Target, bacterial NrdH-redoxin: MTEVVVYSSNMCGPCEMVKGYLKLNNVNFVEKNVTTDQKGRSELTEQGFDSTPVAMIGDQWISGFDVKEIDAAIALVRQTE

Starting antibody Fv, heavy and light variable domains: VH: EVQLQESGPSLVKPSQTLSLTCSVTGDSVTSEARSWIRKFPGNKLEYMGYISTEGGAYYHPSLKSRISITRDTSKNQYYLQLNSVTTEDTATYYCASFLGVVWGAGTTVTVSS VL: DIVLTQSPATLSVTPGDSVSLSCRASQSVSVILHWYQQKSHESPRLLIKYASRSASGIPSRFSGSGSGTDFTLSINSVETEDFGMYFCQQLESDPRTFGGGTKLEIK

A model of the two together, with the target as the first chain:
């Protein structure tokens, strides 16, 4: 099972864009809201990110709402399923 | 199938508060951000704001002092409240999914004495 | 606020004609631009998402192109049901904004 995680925060328009985009593409994901989730915040900072959103799709870490990068990561995951 | 339906008054007097309800079926109101959009006479569309998946709201800066967007997850509804209306708030009001895939049918609200 | 300027304001055509509608943004919106159709007495209908991707159930005669500040909606061989208003919307920056619309009408 390929894991997809969205690291988000409160009052983050781009975070809502990423989540909505994944839903539109029928991609299930686990949300980790770093405003309220200390473990999620630590996971994000350990990977070197200091802002949200960040989407982990398979082994790809995508910062921000980047349609091209997200599409590429979804396509890669779907090829290996 | 996701459906959105607006409800509320069609006539509101100046200085009163406009209150609208969007009923969501086929999806949870919390599964994505939910928008309010209005269309003025003359075909101008304005994005009024949204309520996020965690319940916080974003508002258009020009409306920020008098708008409120809230929800009730137990009823699977979200709401628009616009205070101190004037005739310039006469418009058709839509609820819509965050990415514009699904729109309600719209409800026309006239602000008049 | 990002201003979207649509041109022309009105486009009069005969069914069967092919047309292009323009949307120009006051600053880059990358590809985060949607196109909607709105017929009389209907709510807006999403046609093209993210500049060039057809929405579900949209006829292939509709296509979109562009990135950054200049975007085009093309309708190949206009049909009678295509007459109505067309709006672009940018979703790159809050507040999200719409263009003023192009009216497609029968000549």
């Amino acid at each position: 099972m390929t894991e997809v995680v969205v690291y988000s925060s409160n009052m983050c328009g781009p975070c809502e864009m990423v989540k909505g985009y994944l839903k539109l593409n029928n991609v299930n994901f686990v949300e980790k809201n770093v405003t309220t989730d200390q473990k999620g915040r630590s996971e994000l900072t350990e990977q070197g990110f200091d802002s949200t959103p960040v989407a982990m799709i398979g082994d790809q870490w995508i910062s921000g709402f980047d349609v091209k990068e997200i599409d590429a990561a979804i396509a890669l995951v779907r090829q290996t399923e | 199938e996701v459906q959105l339906q607006e409800s509320g008054p069609s006539l509101v007097k100046p200085s009163q508060t406009l209150s609208l309800t969007c009923s969501v079926t086929g999806d949870s109101v919390t599964s994505e951000a939910r928008s309010w959009i209005r269309k003025f006479p003359g075909n101008k569309l304005e994005y009024m704001g949204y309520i996020s998946t965690e319940g916080g709201a974003y508002y258009h800066p020009s409306l920020k002092s008098r708008i409120s967007i809230t929800r009730d997850t137990s009823k699977n509804q979200y709401y628009l409240q616009l205070n101190s209306v004037t005739t310039e708030d006469t418009a058709t009001y839509y609820c819509a999914s965050f990415l514009g895939v699904v729109w309600g049918a719209g409800t026309t609200v006239t602000v008049s004495s | 606020d990002i201003v979207l300027t649509q041109s022309p304001a009105t486009l009069s055509v005969t069914p069967g004609d092919s047309v292009s509608l323009s949307c120009r943004a006051s600053q880059s919106v990358s590809v985060i631009l949607h196109w909607y159709q709105q017929k009389s007495h209907e709510s807006p209908r999403l046609l093209i998402k993210y500049a060039s991707r057809s929405a579900s159930g949209i006829p292939s005669r509709f296509s979109g192109s562009g990135s950054g500040t200049d975007f085009t909606l093309s309708i190949n061989s206009v049909e009678t049901e295509d007459f109505g208003m067309y709006f672009c919307q940018q979703l790159e920056s809050d507040p999200r904004t719409f263009g003023g619309g192009t009216k497609l009408e029968i000549k």

Residues are numbered sequentially along each chain, not by an antibody numbering scheme. All structures and binding outcomes here are computed predictions, and none was measured in an assay.

The site was mostly helical, covering the target's G13 to N25 stretch and its V67 and D71, with loop residues S9 to C12 and F65 alongside. In the starting model, heavy CDR-H1 faced target K23, CDR-H2 met target N10, M11, E16 and K19, and CDR-H3 lay across target E16, M17 and G20. The light chain covered target M17, Y21, L24, F65, V67 and D71. Each step made one or more swaps in the template, the best design up to that point.

## Step 1: heavy 50

Heavy Y50->R sent computed binding sharply down. The CDR-H2 tyrosine had only grazed target C12, G13 and E16, and the variant could not be placed reliably on the target. Arginine might seem a natural partner for E16, but the aromatic ring may have been supporting the binding surface in a way that a flexible, charged chain could not.

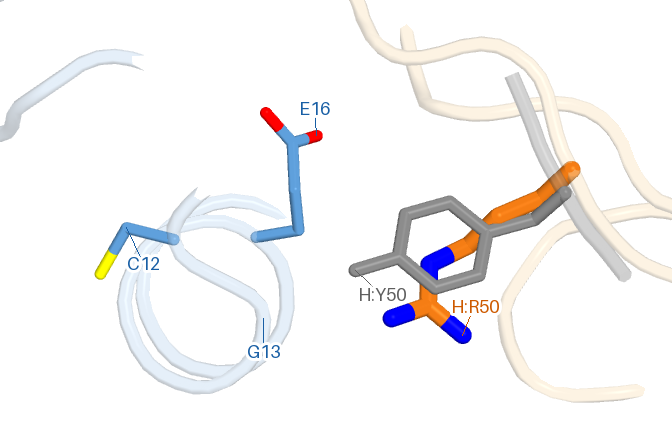
Heavy Y50->R near target C12, G13 and E16, with the old side chain gray, the new one orange and target residues blue. In every panel, a dashed line is a polar contact in that particular model; a bond that most other predictions lack is treated as absent in the text.

## Step 2: heavy 54

With heavy E54->Y, computed binding went down. Both side chains rested against target N10 and hydrogen-bonded to the backbone of target M11. Tyrosine also removed a negative charge from beside target E16, so the contacts did not explain the loss. The ring may simply have been too bulky for this part of CDR-H2.

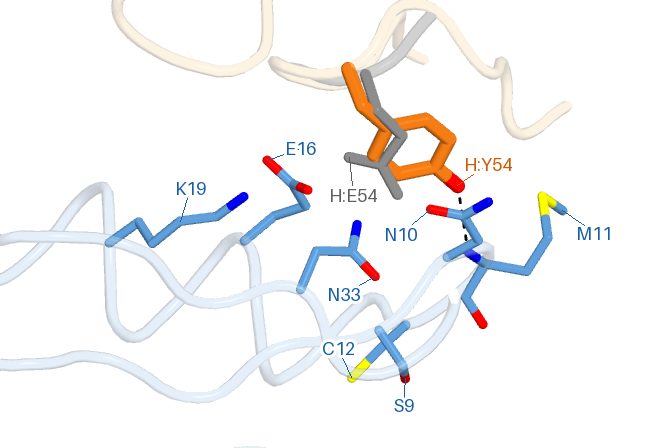
Heavy E54->Y beside target N10, M11 and E16.

## Step 3: heavy 53 and light 53

Heavy T53->V + light R53->H brought computed binding down steeply, leaving no dependable pose. Heavy T53 had hydrogen-bonded to target E16 and K19, and valine has a similar shape without the hydroxyl. Light R53, in CDR-L2, had made a hydrogen bond to target Y21 and a salt bridge to target D71, which the shorter, mostly neutral histidine would struggle to keep. Either swap could have been responsible.

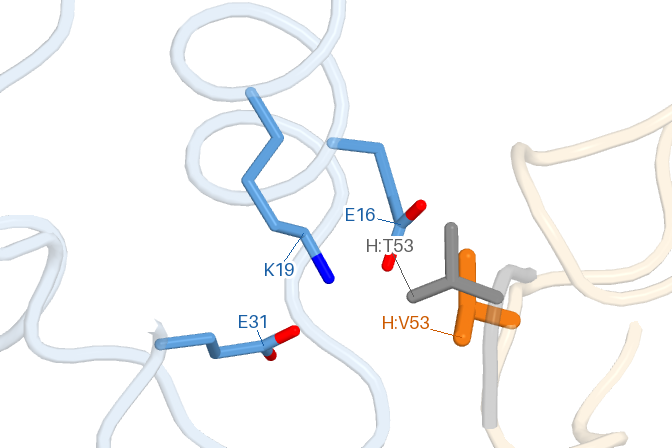
Heavy T53->V with target E16, K19 and E31.

## Step 4: heavy 99

Computed binding fell a long way with heavy L99->P. The CDR-H3 leucine had lain against target M17 and G20, where glycine's lack of a side chain leaves the helix surface open. Proline reaches less far and constrains the backbone, so it may have distorted the loop, though the pose was too uncertain to tell.

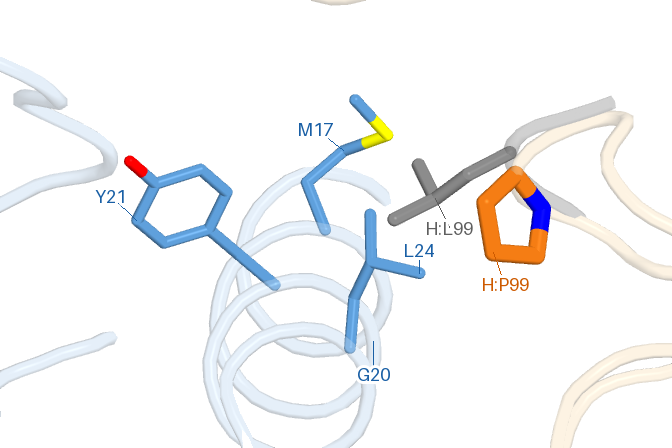
Heavy L99->P facing target M17, G20, Y21 and L24.

## Step 5: light 96

Light R96->S drove computed binding far down, and no reliable complex emerged. This CDR-L3 arginine had merely brushed target M17, too little to account for the result. The position usually lies near the junction of the two variable domains, so its role may have been structural.

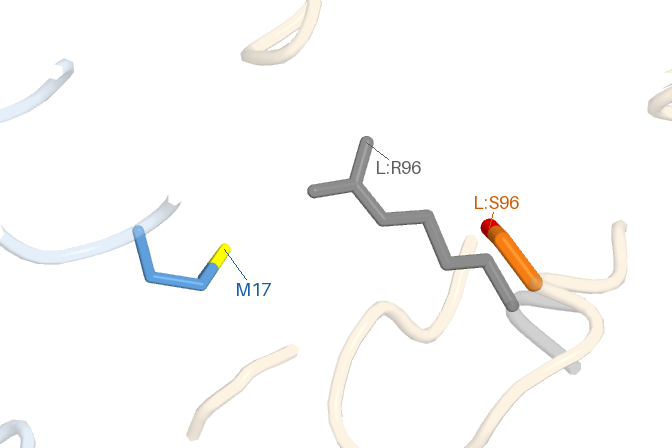
Light R96->S next to target M17.

## Step 6: heavy 58

Heavy Y58->F left computed binding about level. Either ring made only glancing contact with target M11, suggesting that the hydroxyl of this CDR-H2 residue contributed little. The starting design remained the template.

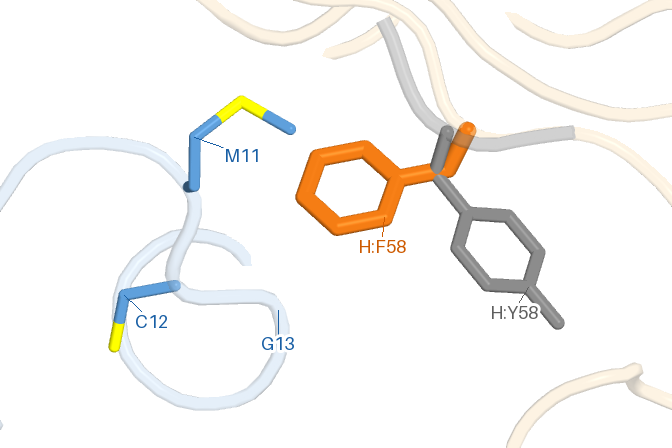
Heavy Y58->F near target M11, C12 and G13.

## Step 7: heavy 54 and light 50

With heavy E54->D + light Y50->V, computed binding went up, and the pair entered the template. The shorter aspartate kept the contact with target N10 and the hydrogen bond to the M11 backbone. In CDR-L2, valine retained target Y21 and V67 but gave up F65.

New contacts appeared elsewhere: heavy L99 reached target Y21, heavy V101 met target L24, and light V31 met target V67. Removing the ring may have let the hydrophobic surfaces settle closer, although neither swap was tested alone.

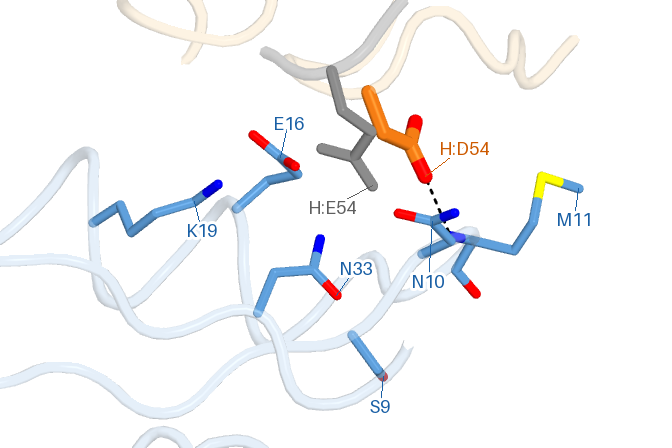
Heavy E54->D beside target N10, M11 and E16.

## Step 8: heavy 98

Heavy F98->I took computed binding down. The CDR-H3 phenylalanine had pressed against target E16 and M17, whereas isoleucine only skimmed those residues and G20. Hydrophobic character alone was apparently insufficient without the reach and broad face of the ring.

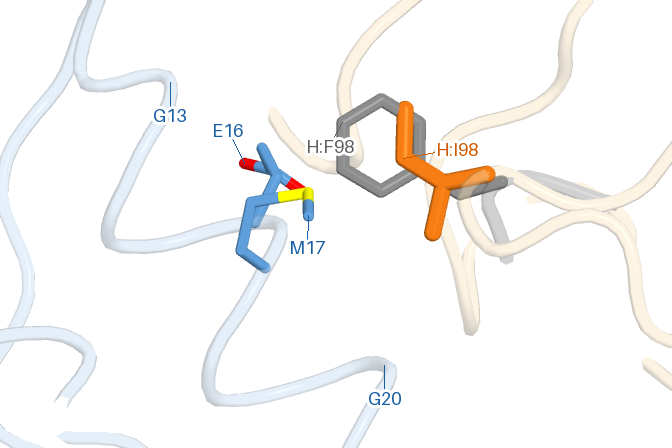
Heavy F98->I over target G13, E16, M17 and G20.

## Step 9: heavy 32 and 53

After heavy E32->R + heavy T53->I, computed binding was far down and the pose was uncertain. Arginine put a positive charge in CDR-H1 where glutamate had formed a salt bridge with target K23. Isoleucine, like valine earlier, lacked a hydroxyl to offer target E16 and K19. Both were plausible causes, and the step could not separate them.

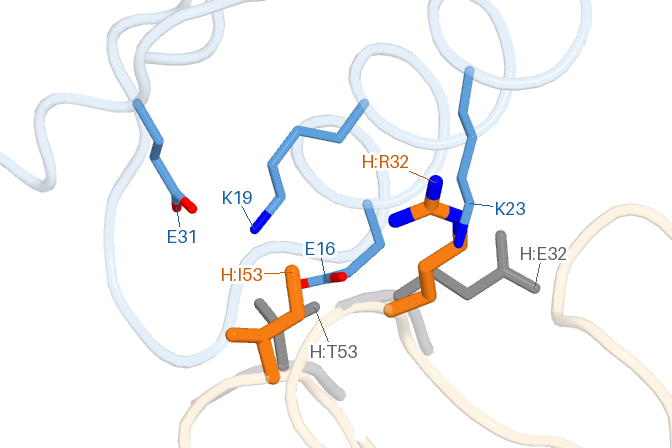
Heavy E32->R + heavy T53->I overlaid on the template's pose, with target E16, K19, K23 and E31.

## Step 10: heavy 32 and light 96

Heavy E32->Q + light R96->E also pushed computed binding steeply down, with no trustworthy placement. Glutamine preserved the size of heavy E32 but not its charge pairing with target K23. Replacing light R96 had already been costly by itself, however, so this result said little about heavy 32.

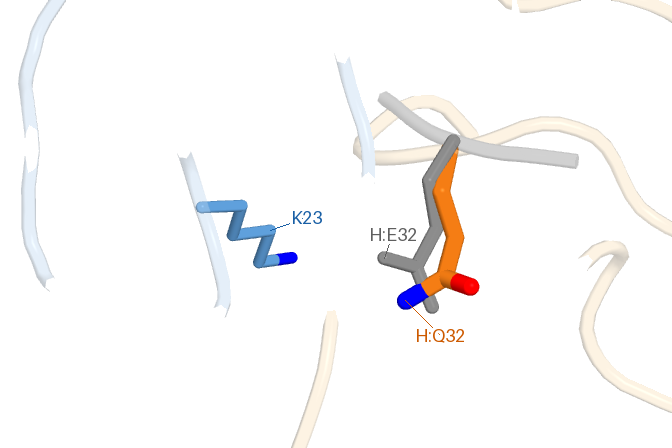
Heavy E32->Q opposite target K23.

## Step 11: heavy 52 and 56

Computed binding dropped heavily with heavy S52->P + heavy G56->R. Proline still lay against target E16, and arginine made fuller contact with target M11 than glycine had. The contacts therefore gave no reason for the loss. Adding proline and removing glycine both restrict the backbone, which may have strained the CDR-H2 turn.

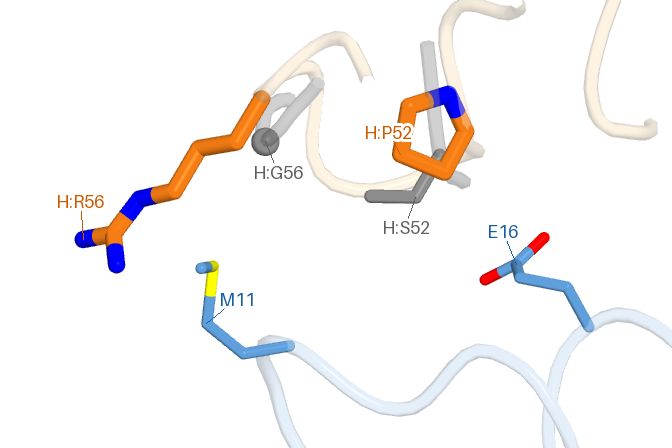
Heavy S52->P + heavy G56->R beside target M11 and E16.

## Step 12: heavy 52

Heavy S52->I sent computed binding far down. Isoleucine kept target E16 and added M11, but heavy T53 lost its backbone hydrogen bond to E16. Around target K23, the salt bridge from heavy D27 disappeared, heavy R34 no longer sat close, and heavy S31 gained a backbone hydrogen bond. A side chain branched so near the backbone may have shifted the loops, costing more than the added packing returned.

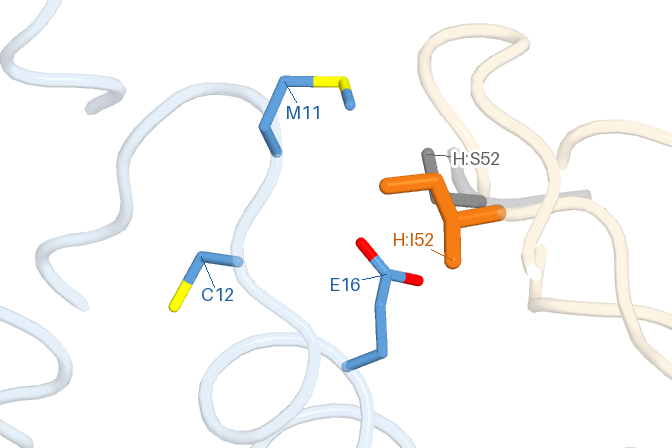
Heavy S52->I with target M11, C12 and E16.

## Step 13: light 53

Light R53->Q moved computed binding up and was carried into the template. By this stage the arginine held only its salt bridge to target D71. Glutamine hydrogen-bonded to both D71 and target Y21. Its amide can donate and accept hydrogen bonds, which apparently suited this pair better than a long, charged side chain.

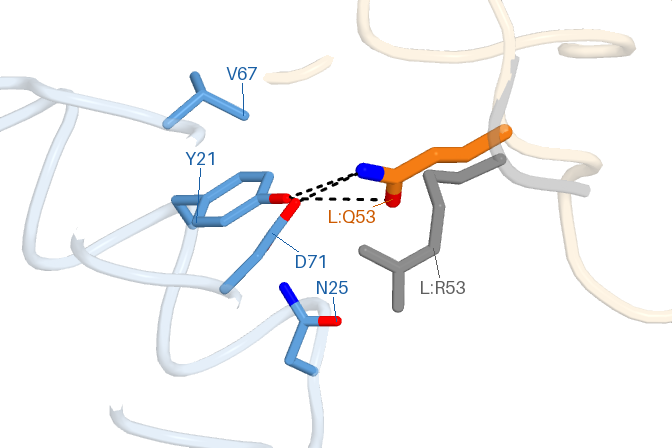
Light R53->Q among target Y21, N25, V67 and D71.

## Step 14: light 53

With light Q53->W, computed binding went down by a wide margin. Tryptophan lost the hydrogen bonds to target Y21 and D71 and kept only a faint contact with D71. The rigid indole probably could not aim a polar group as the flexible glutamine had.

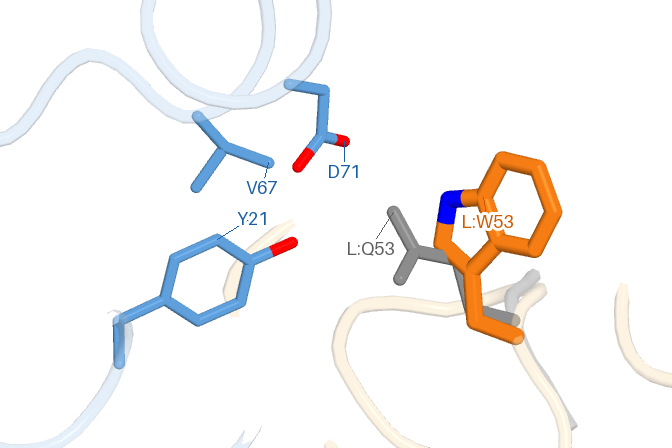
Light Q53->W near target Y21, V67 and D71.

## Step 15: heavy 52

Computed binding went up with heavy S52->Y, which joined the template. Serine had touched only target E16, while tyrosine spread across target M11, C12 and E16, and the neighboring polar contacts survived. Size alone had therefore not been the trouble with isoleucine. Tyrosine branches farther from the backbone, and its flat ring probably reached the target loop without crowding CDR-H2.

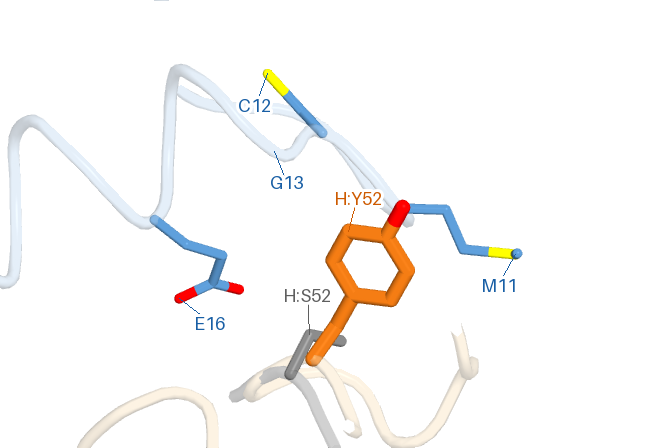
Heavy S52->Y alongside target M11, C12, G13 and E16.

## Step 16: heavy 32 and 99

Heavy E32->Q + heavy L99->Y brought computed binding sharply down. Glutamine lost the salt bridge and scarcely reached target K23, and heavy R34 no longer lay near that lysine. Tyrosine kept target M17, G20 and Y21 and added L24, but heavy V101 lost its own contact with L24. The ring thus seemed to displace a neighbor, though the blame could not be divided between the swaps.

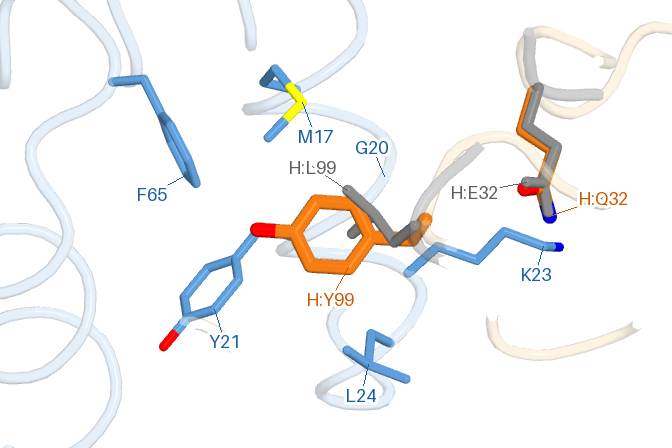
Heavy E32->Q + heavy L99->Y facing target M17, G20, Y21, K23 and L24.

## The resulting design

The best design was the template from step 15, carrying heavy S52->Y + heavy E54->D + light Y50->V + light R53->Q. Its computed binding was far above that of the start, and its interface was predicted with confidence.

Final sequences: VH: EVQLQESGPSLVKPSQTLSLTCSVTGDSVTSEARSWIRKFPGNKLEYMGYIYTDGGAYYHPSLKSRISITRDTSKNQYYLQLNSVTTEDTATYYCASFLGVVWGAGTTVTVSS VL: DIVLTQSPATLSVTPGDSVSLSCRASQSVSVILHWYQQKSHESPRLLIKVASQSASGIPSRFSGSGSGTDFTLSINSVETEDFGMYFCQQLESDPRTFGGGTKLEIK

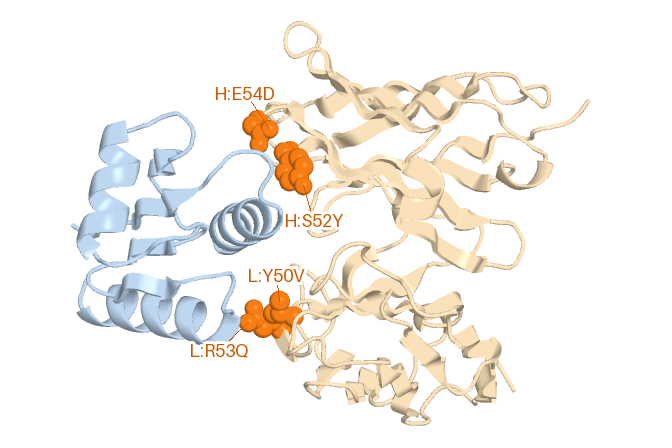
The final complex, with the target pale blue, the binder pale orange and side chains that differ from the start shown as orange spheres.

## What the target wants

The predictions favored a hydrophobic center with polar contacts around it. Target M17, G20, Y21, L24 and V67 were best covered by an aromatic ring at heavy 98, leucine at heavy 99 and valines at heavy 101, light 31 and light 50. Near target N10 to E16, the preferred combination was tyrosine at heavy 52, a hydroxyl at heavy 53 and a short acid at heavy 54. Target K23 paired with acids at heavy 27 and 32, while target Y21 and D71 favored an amide at light 53. The evidence for heavy T53, E32 and D54 and light V50 came only from paired swaps, and heavy D27 and the other valines were never varied.

The predictions argued against proline in the contacting heavy loops, isoleucine at heavy 52 or 98, and large rings at heavy 54 or light 53. They also favored retaining heavy Y50 and light R96, whose replacement was costly even though they made little contact with the target.